# Reshaping a nanobody against ribosomal protein L29

An arginine stands out on this helical binding site, a positive charge beside a patch of methionine and isoleucine side chains. The target is the 50S ribosomal protein L29 from Fusobacterium, and the binder is a nanobody.

Target sequence: MTKLESTKKAICGQLGIKNREMVEEKLNSLAIDMLKRKNFLKKMNMTGKKNIEELSEKYTEITGRIIQKIKEINGIL

Starting nanobody: QLQLVESGGGLVQAGGSMRLSCAASRNLNLDTMGWHRQAPGKQRELVAKIFFEVPIYADSVKGRFTISRDNTKNTVYLQMNSLKVEDTAVYYCAATNLSNGEYYWGQGTQVTVSS

A model of the two together, with the target as the first chain:
Amino acid sequence: MTKLESTKKAICGQLGIKNREMVEEKLNSLAIDMLKRKNFLKKMNMTGKKNIEELSEKYTEITGRIIQKIKEINGIL
Amino acid sequence: QLQLVESGGGLVQAGGSMRLSCAASRNLNLDTMGWHRQAPGKQRELVAKIFFEVPIYADSVKGRFTISRDNTKNTVYLQMNSLKVEDTAVYYCAATNLSNGEYYWGQGTQVTVSS
């Protein structure tokens, strides 16, 4: 199972999504953002990593996008 | 080791209100925080959870309970209004991090609603 597919399954579990077809494109977009957010957090936690301020800004921005996408999917359900 | 610490339980009269709090001991990027409950002789059930900023409620508590989250304190709150005897249970704080798939549970706090 790919990281993308497992992330989409986890989101479906959290939101109680039974019919993925209705939201598949939005679910895919949300899962991609969650994986990107995870990567930013990993980079920020590495010892000696520069660009902490830039990474923190990207992490904040993508978190805001994730929240909006969750609201969009939840509003359709 | 992440610990979830509940507070705010106790005894309350039916029709009354109570607020539960749960603080995480570390900032671990908890995607979901929420509350489950277990009454005597019943299975543990979801009460409410908040996924990022989106609340999700069990039907039995909609309109009476409100979940909220303070991101700066890693704390989730459950405001319980119009309490019924049927709400009597041990309430457990729960949290998950989707990145590692781990679930974390608190020790539980007793809520008793007397008629």

Structures here are computed rather than measured, and each substitution's effect is inferred from how a model rates the interface. Numbering is sequential along each chain, not by an antibody scheme. Residues belong to the nanobody unless marked as the target's.

At the start, that arginine, target R37, meets D31 from the CDR1 binding loop and F52 from CDR2, while CDR3 reaches target K38. Each round is compared with the baseline, the best design so far.

## Round 1: S99→D

What does a negative charge do beside target K38?

Prediction: Computed binding is essentially unchanged, and the baseline stays. In CDR3, S99 rests against target K38 and hydrogen-bonds to it through the backbone. Aspartate keeps the packing, loses the hydrogen bond and forms no salt bridge. A nearby opposite charge does not guarantee a pairing.

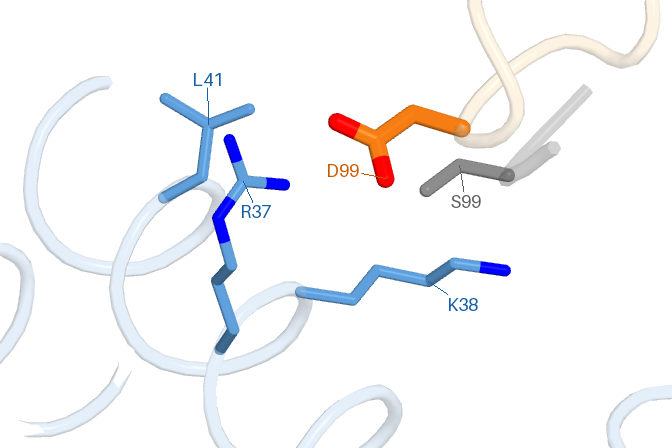
S99→D with target R37, K38 and L41; the old side chain is gray, the new one orange and target residues blue. Dashes in these pictures mark polar contacts in a single prediction; only those that persist from model to model count as bonds in the text.

## Round 2: L28→S

What if a CDR1 leucine becomes small and polar?

Prediction: The variant comes out about level and is not kept. Neither side chain makes steady contact with the target, which probably explains the indifference.

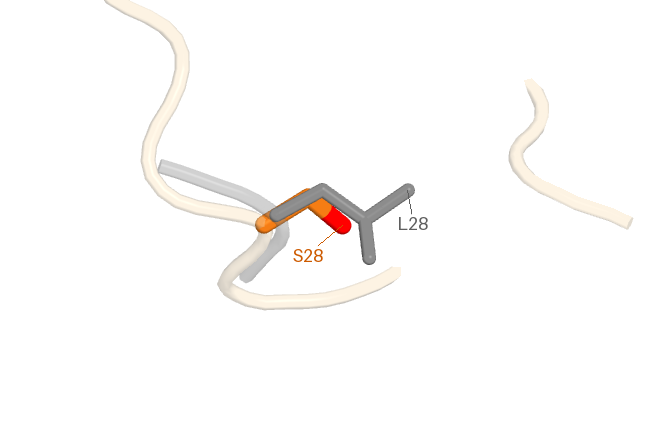
L28→S, with no target residue close enough to draw.

## Round 3: F51→L, E53→G, I56→F

How does CDR2 respond to relocating a ring and introducing glycine?

Prediction: Computed binding goes down sharply. In the baseline, F51 lies against target Q14, L15 and I70, E53 against target I67, and I56 against target L15. The variant cannot be placed reliably, so its contacts are unknown and no single substitution can be blamed.

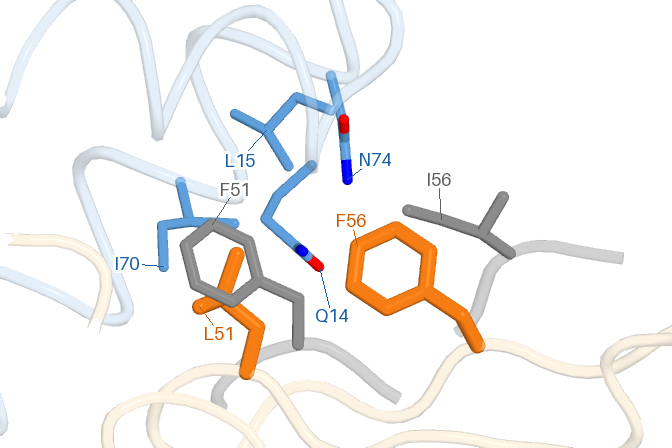
F51→L and I56→F with target Q14, L15, I70 and N74.

## Round 4: F51→Y, V54→I, S99→T

What follows from three conservative substitutions?

Prediction: The design comes out far behind. No dependable pose emerges. Each substitution enlarges a residue already touching the target, including F51 and V54, which share target I70. Crowding is a plausible but unproven cause.

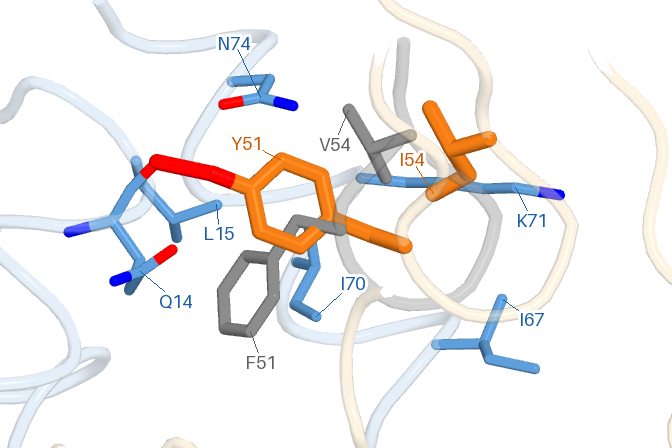
F51→Y and V54→I with target Q14, L15, I70 and N74.

## Round 5: T32→S, S99→D, G101→D

What happens when two CDR3 aspartates accompany a smaller CDR1 residue?

Prediction: The modelled interface improves, and this becomes the baseline. S32 keeps threonine's hydrogen bond to target Q14 without its packing. Position 99 leaves target K38 to form a salt bridge with target R37 and lean on target L41. D101 grazes target K38, where glycine had no steady contact.

Acidic side chains suit this basic stretch. Yet S99→D alone was neutral, so the gain seems to need at least one companion substitution.

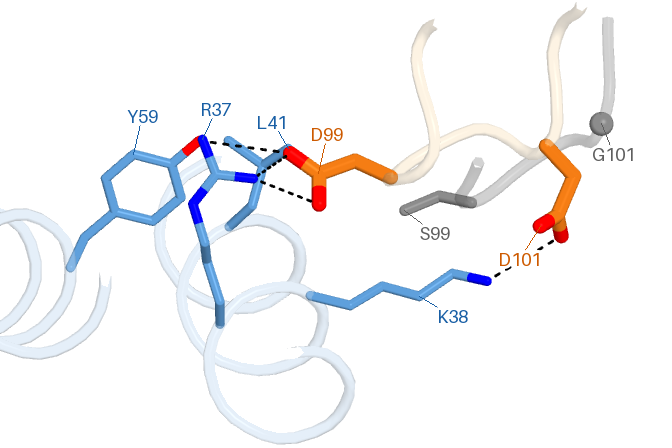
S99→D and G101→D with target R37, K38, L41 and Y59.

## Round 6: V54→Y, P55→H, D99→A

What comes of adding aromatic rings to CDR2 while trimming position 99?

Prediction: The variant is expected to bind much more weakly. Alanine cannot keep D99's salt bridge to target R37. Tyrosine adds bulk where V54 meets target I70, K71 and N74, and histidine replaces a proline that skims target N74. Without a trustworthy pose, these remain possible causes only.

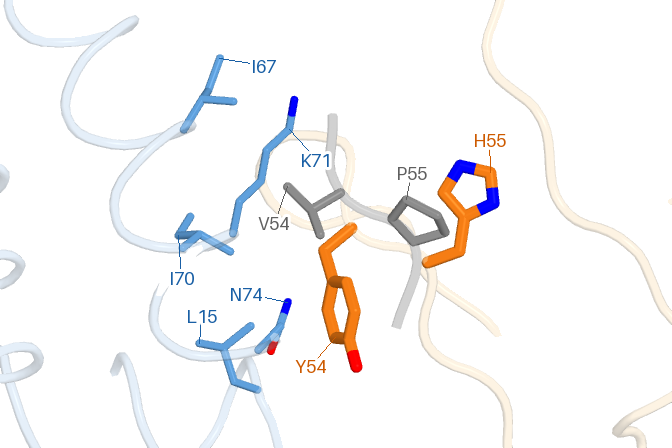
V54→Y and P55→H with target I70, K71 and N74.

## Round 7: L28→V, N97→D

What do a shorter CDR1 side chain and another CDR3 acid do?

Prediction: Computed binding goes up, and both substitutions join the baseline. Neither position touches the target steadily, before or after. Elsewhere, T96 gains a hydrogen bond to target Q14, and D99 settles against target Y59. The effect may be indirect, through loop shape or overall charge, and cannot be assigned to either substitution.

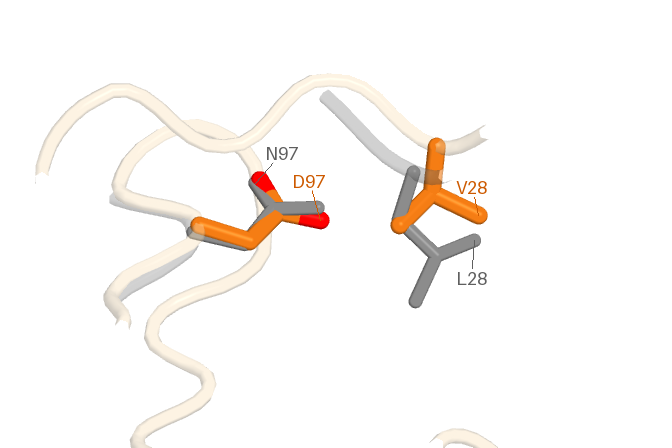
L28→V and N97→D, with no target residue near enough to show.

## Round 8: D99→E

Does the length of the acid at position 99 matter?

Prediction: Glutamate comes out behind. D99 pairs with target R37 and hydrogen-bonds to target Y59. E99 does neither, although it still touches target L41 and gains a backbone hydrogen bond to target K38. N29 also loses its hydrogen bond to target Y59. Since the charge is unchanged, the extra methylene probably misplaces the carboxylate.

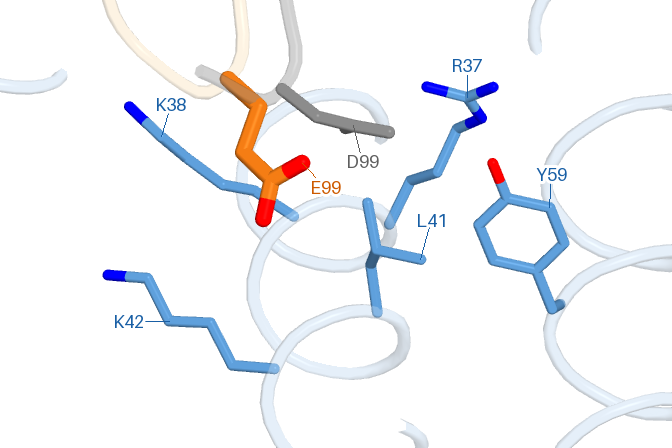
D99→E with target R37, K38, L41 and Y59.

## Round 9: D31→K, E53→Y, I56→W

How does a charge reversal fare alongside two large aromatics?

Prediction: Modelled affinity decreases steeply. Lysine puts a positive charge where D31 paired with target R37, so repulsion is plausible. The aromatics replace side chains lying against target I67 and L15. The pose is too uncertain to separate these effects.

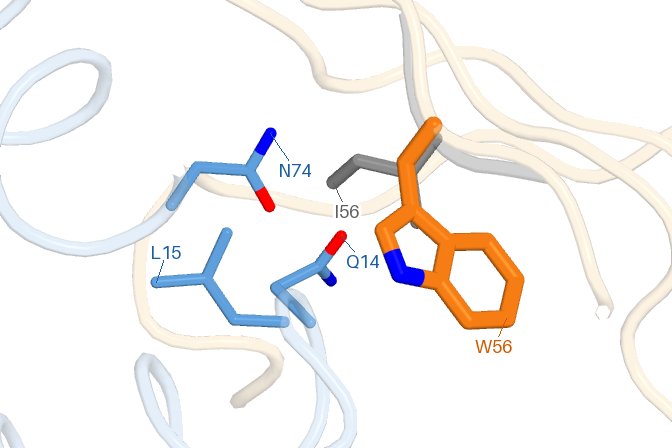
I56→W with target Q14, L15 and N74, the variant laid onto the earlier design's pose.

## Round 10: D31→Y, I56→V, D99→Y

What if tyrosines replace two aspartates and position 56 shrinks?

Prediction: The modelled interface deteriorates badly. Target R37 loses its salt bridges to D31 and D99. Y31 finds no steady partner, while Y99 lies against target M34 and K38 and hydrogen-bonds to the methionine's backbone. V56 only brushes target L15. The new contacts apparently cannot make up for the lost charge pairing and packing.

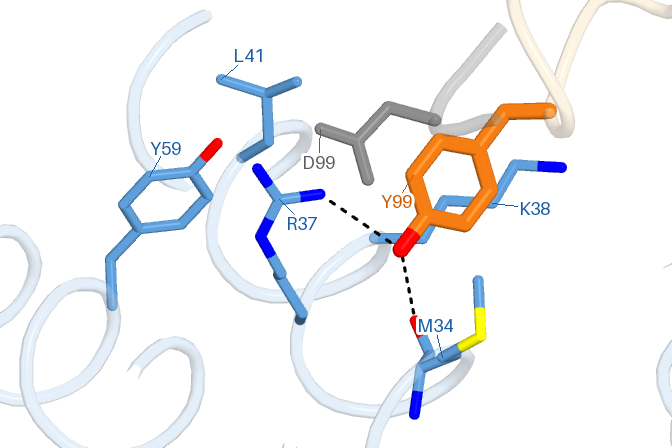
D99→Y with target M34, R37, K38 and Y59.

## Round 11: K49→I

What does a hydrophobic side chain do in place of this CDR2 lysine?

Prediction: Computed binding drops a long way. K49 hydrogen-bonds to both the backbone and side chain of target Q14, whereas isoleucine merely rests against it. The pose shifts, separating F52 from target T63 and I67 and breaking N29's hydrogen bond to target Y59. Lysine's amino group therefore seems to help position the whole nanobody.

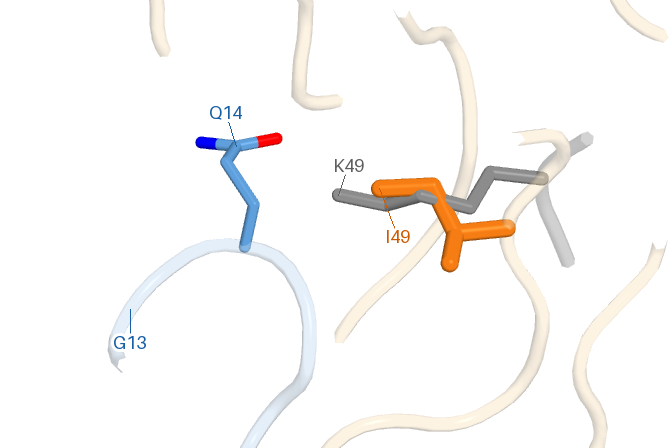
K49→I with target G13 and Q14.

## Round 12: D31→W, F51→T, F52→Y

How do hydroxyl groups in CDR2 combine with a tryptophan in CDR1?

Prediction: This variant falls far behind the baseline. It gives up D31's charge beside target R37 and alters both phenylalanines covering the hydrophobic patch around target I70. Any of these could matter, but no reliable pose is available to say which.

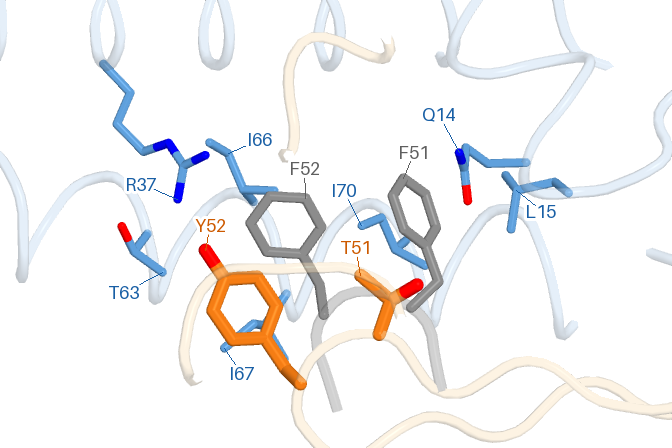
F52→Y and F51→T with target L15, R37, I66 and I70, the variant overlaid on the earlier design's pose.

## Round 13: F52→S

What happens when serine alone replaces the ring at position 52?

Prediction: Expected affinity decreases greatly. F52 spans target M34, R37, T63, I66, I67 and I70. Serine offers just a hydrogen bond to target R37, and D31 switches its salt bridge from that arginine to target K38. A small polar group appears to be a poor exchange for broad hydrophobic cover.

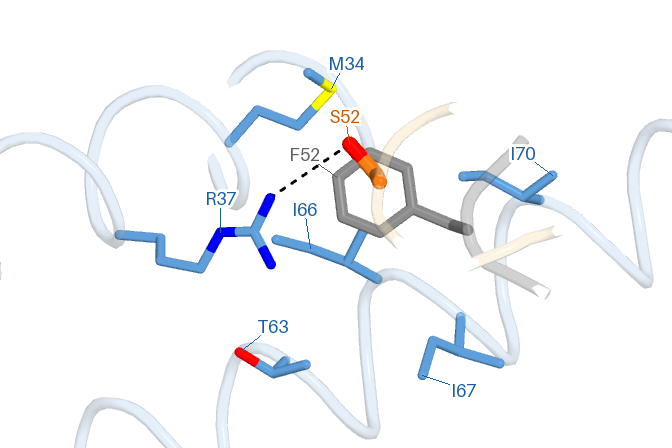
F52→S with target M34, R37, T63, I66, I67 and I70.

## Round 14: S32→T, E53→G, D99→L

What results from restoring threonine and replacing two acids?

Prediction: Binding is modelled as far weaker. Leucine cannot reproduce D99's polar bonds to target R37 and Y59, and glycine removes the side chain that met target I67. Threonine hydrogen-bonded to target Q14 in the starting design, making it a less likely culprit, though the unresolved pose leaves this open.

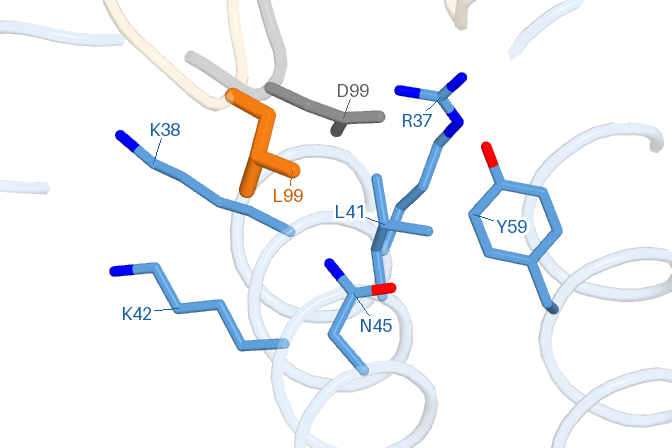
D99→L with target R37, K38, L41 and Y59.

## Round 15: S32→R, L98→M, Y103→I

What is the effect of reworking the side facing target Q14 and M34?

Prediction: The modelled interface deteriorates severely. R32 still hydrogen-bonds to target Q14, but K49 loses its bond to that residue's backbone. M98 only grazes target A10 and M34, where leucine sat against the methionine, and I103 loses tyrosine's faint contacts. Arginine may be crowding K49, although no variant isolates it.

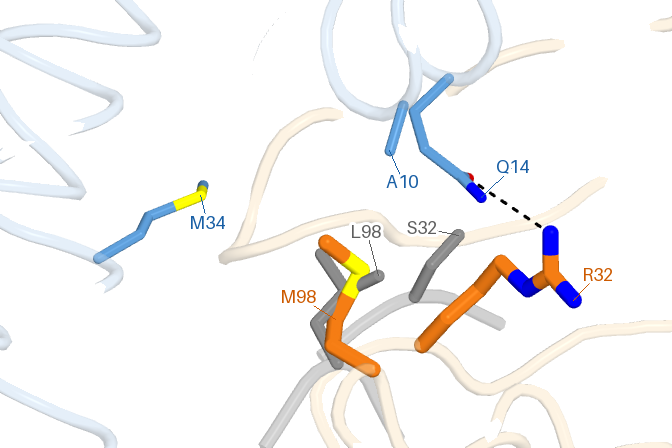
L98→M and S32→R with target A10, Q14 and M34.

## Round 16: D97→N, D101→G

What if two CDR3 positions return to their starting residues?

Prediction: Computed binding goes down heavily. In the current baseline D101 forms a salt bridge with target K38, which glycine cannot make. D99 picks up contact with that lysine and stops packing against target Y59. Position 97 has no steady target contact either way, so any contribution from it is presumably indirect.

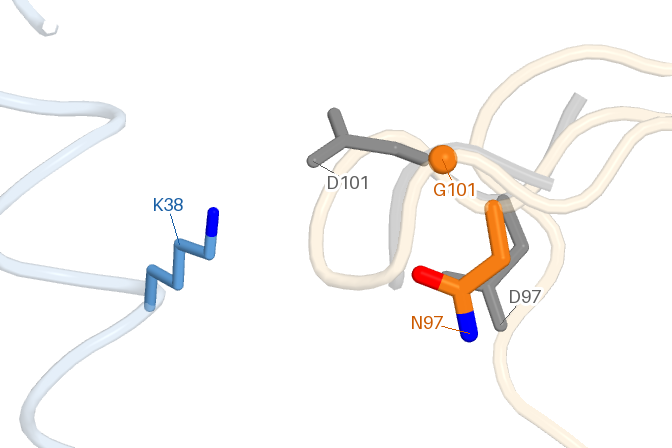
D101→G and D97→N with target K38.

## Round 17: D101→N

How does a neutral amide compare with the acid at position 101?

Prediction: The variant is expected to bind more weakly. Asparagine is similar in size, but it loses the salt bridge to target K38 and finds no other steady contact. D99's hydrogen bond to target Y59 also disappears. This single substitution points to the charge of D101 as its useful feature.

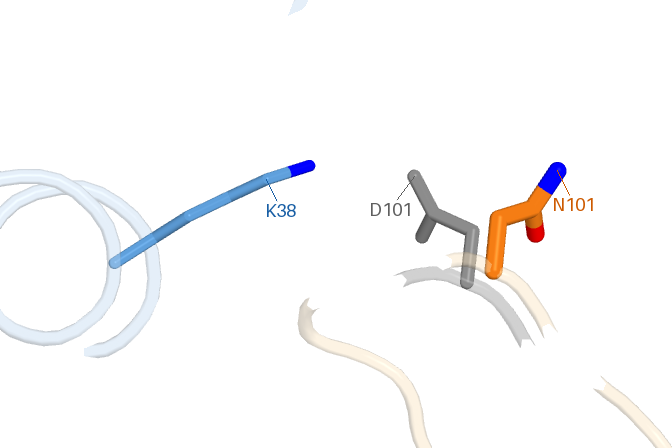
D101→N with target K38.

## Round 18: V54→L

What does a longer aliphatic side chain do at this CDR2 position?

Prediction: Modelled affinity increases, and leucine is carried forward. V54 touches target I70, K71 and N74. L54 keeps target I70 and N74, while K49 gains packing against target Q14. Leucine may fit the edge of the hydrophobic patch more snugly, but the contacts alone do not explain the gain.

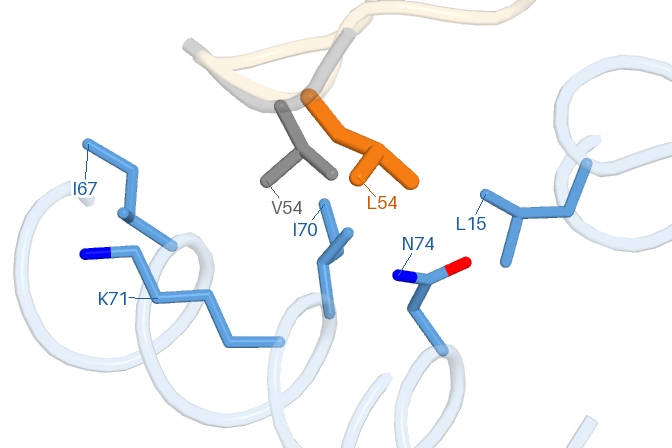
V54→L with target I67, I70, K71 and N74.

## The resulting design

The best design overall comes from round 18 and carries L28→V, T32→S, V54→L, N97→D, S99→D and G101→D. It is predicted to bind much more tightly than the starting nanobody, with a confidently modelled interface.

Final sequence: QLQLVESGGGLVQAGGSMRLSCAASRNVNLDSMGWHRQAPGKQRELVAKIFFELPIYADSVKGRFTISRDNTKNTVYLQMNSLKVEDTAVYYCAATDLDNDEYYWGQGTQVTVSS

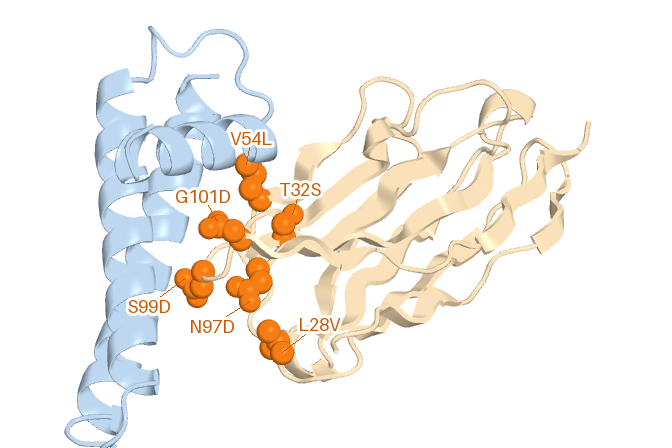
The final complex, with the target pale blue, the nanobody pale orange and side chains that differ from the start as orange spheres.

## What this target wants from a binder

The predictions favor hydrophobic cover from CDR2. Phenylalanine at 52 spreads across the patch around target I66, I67 and I70, and leucine is preferred to valine at 54. F51 and I56 extend the cover to target L15, although they were changed only in combinations.

Against target R37 and K38, the predictions favor aspartates at 31, 99 and 101. Length appears to matter at 99 and charge at 101, while the case for D31 rests on its salt bridge and on combined substitutions. At target Q14 they favor hydrogen-bonding partners, especially lysine at 49, accompanied by serine at 32. N29 and D99 provide the same kind of bond to target Y59.

The predictions argue against serine at 52, isoleucine at 49, a longer acid at 99 and a neutral residue at 101. They also counsel caution in changing several CDR2 contacts at once, since even conservative substitutions can together leave the nanobody without a convincing modelled fit.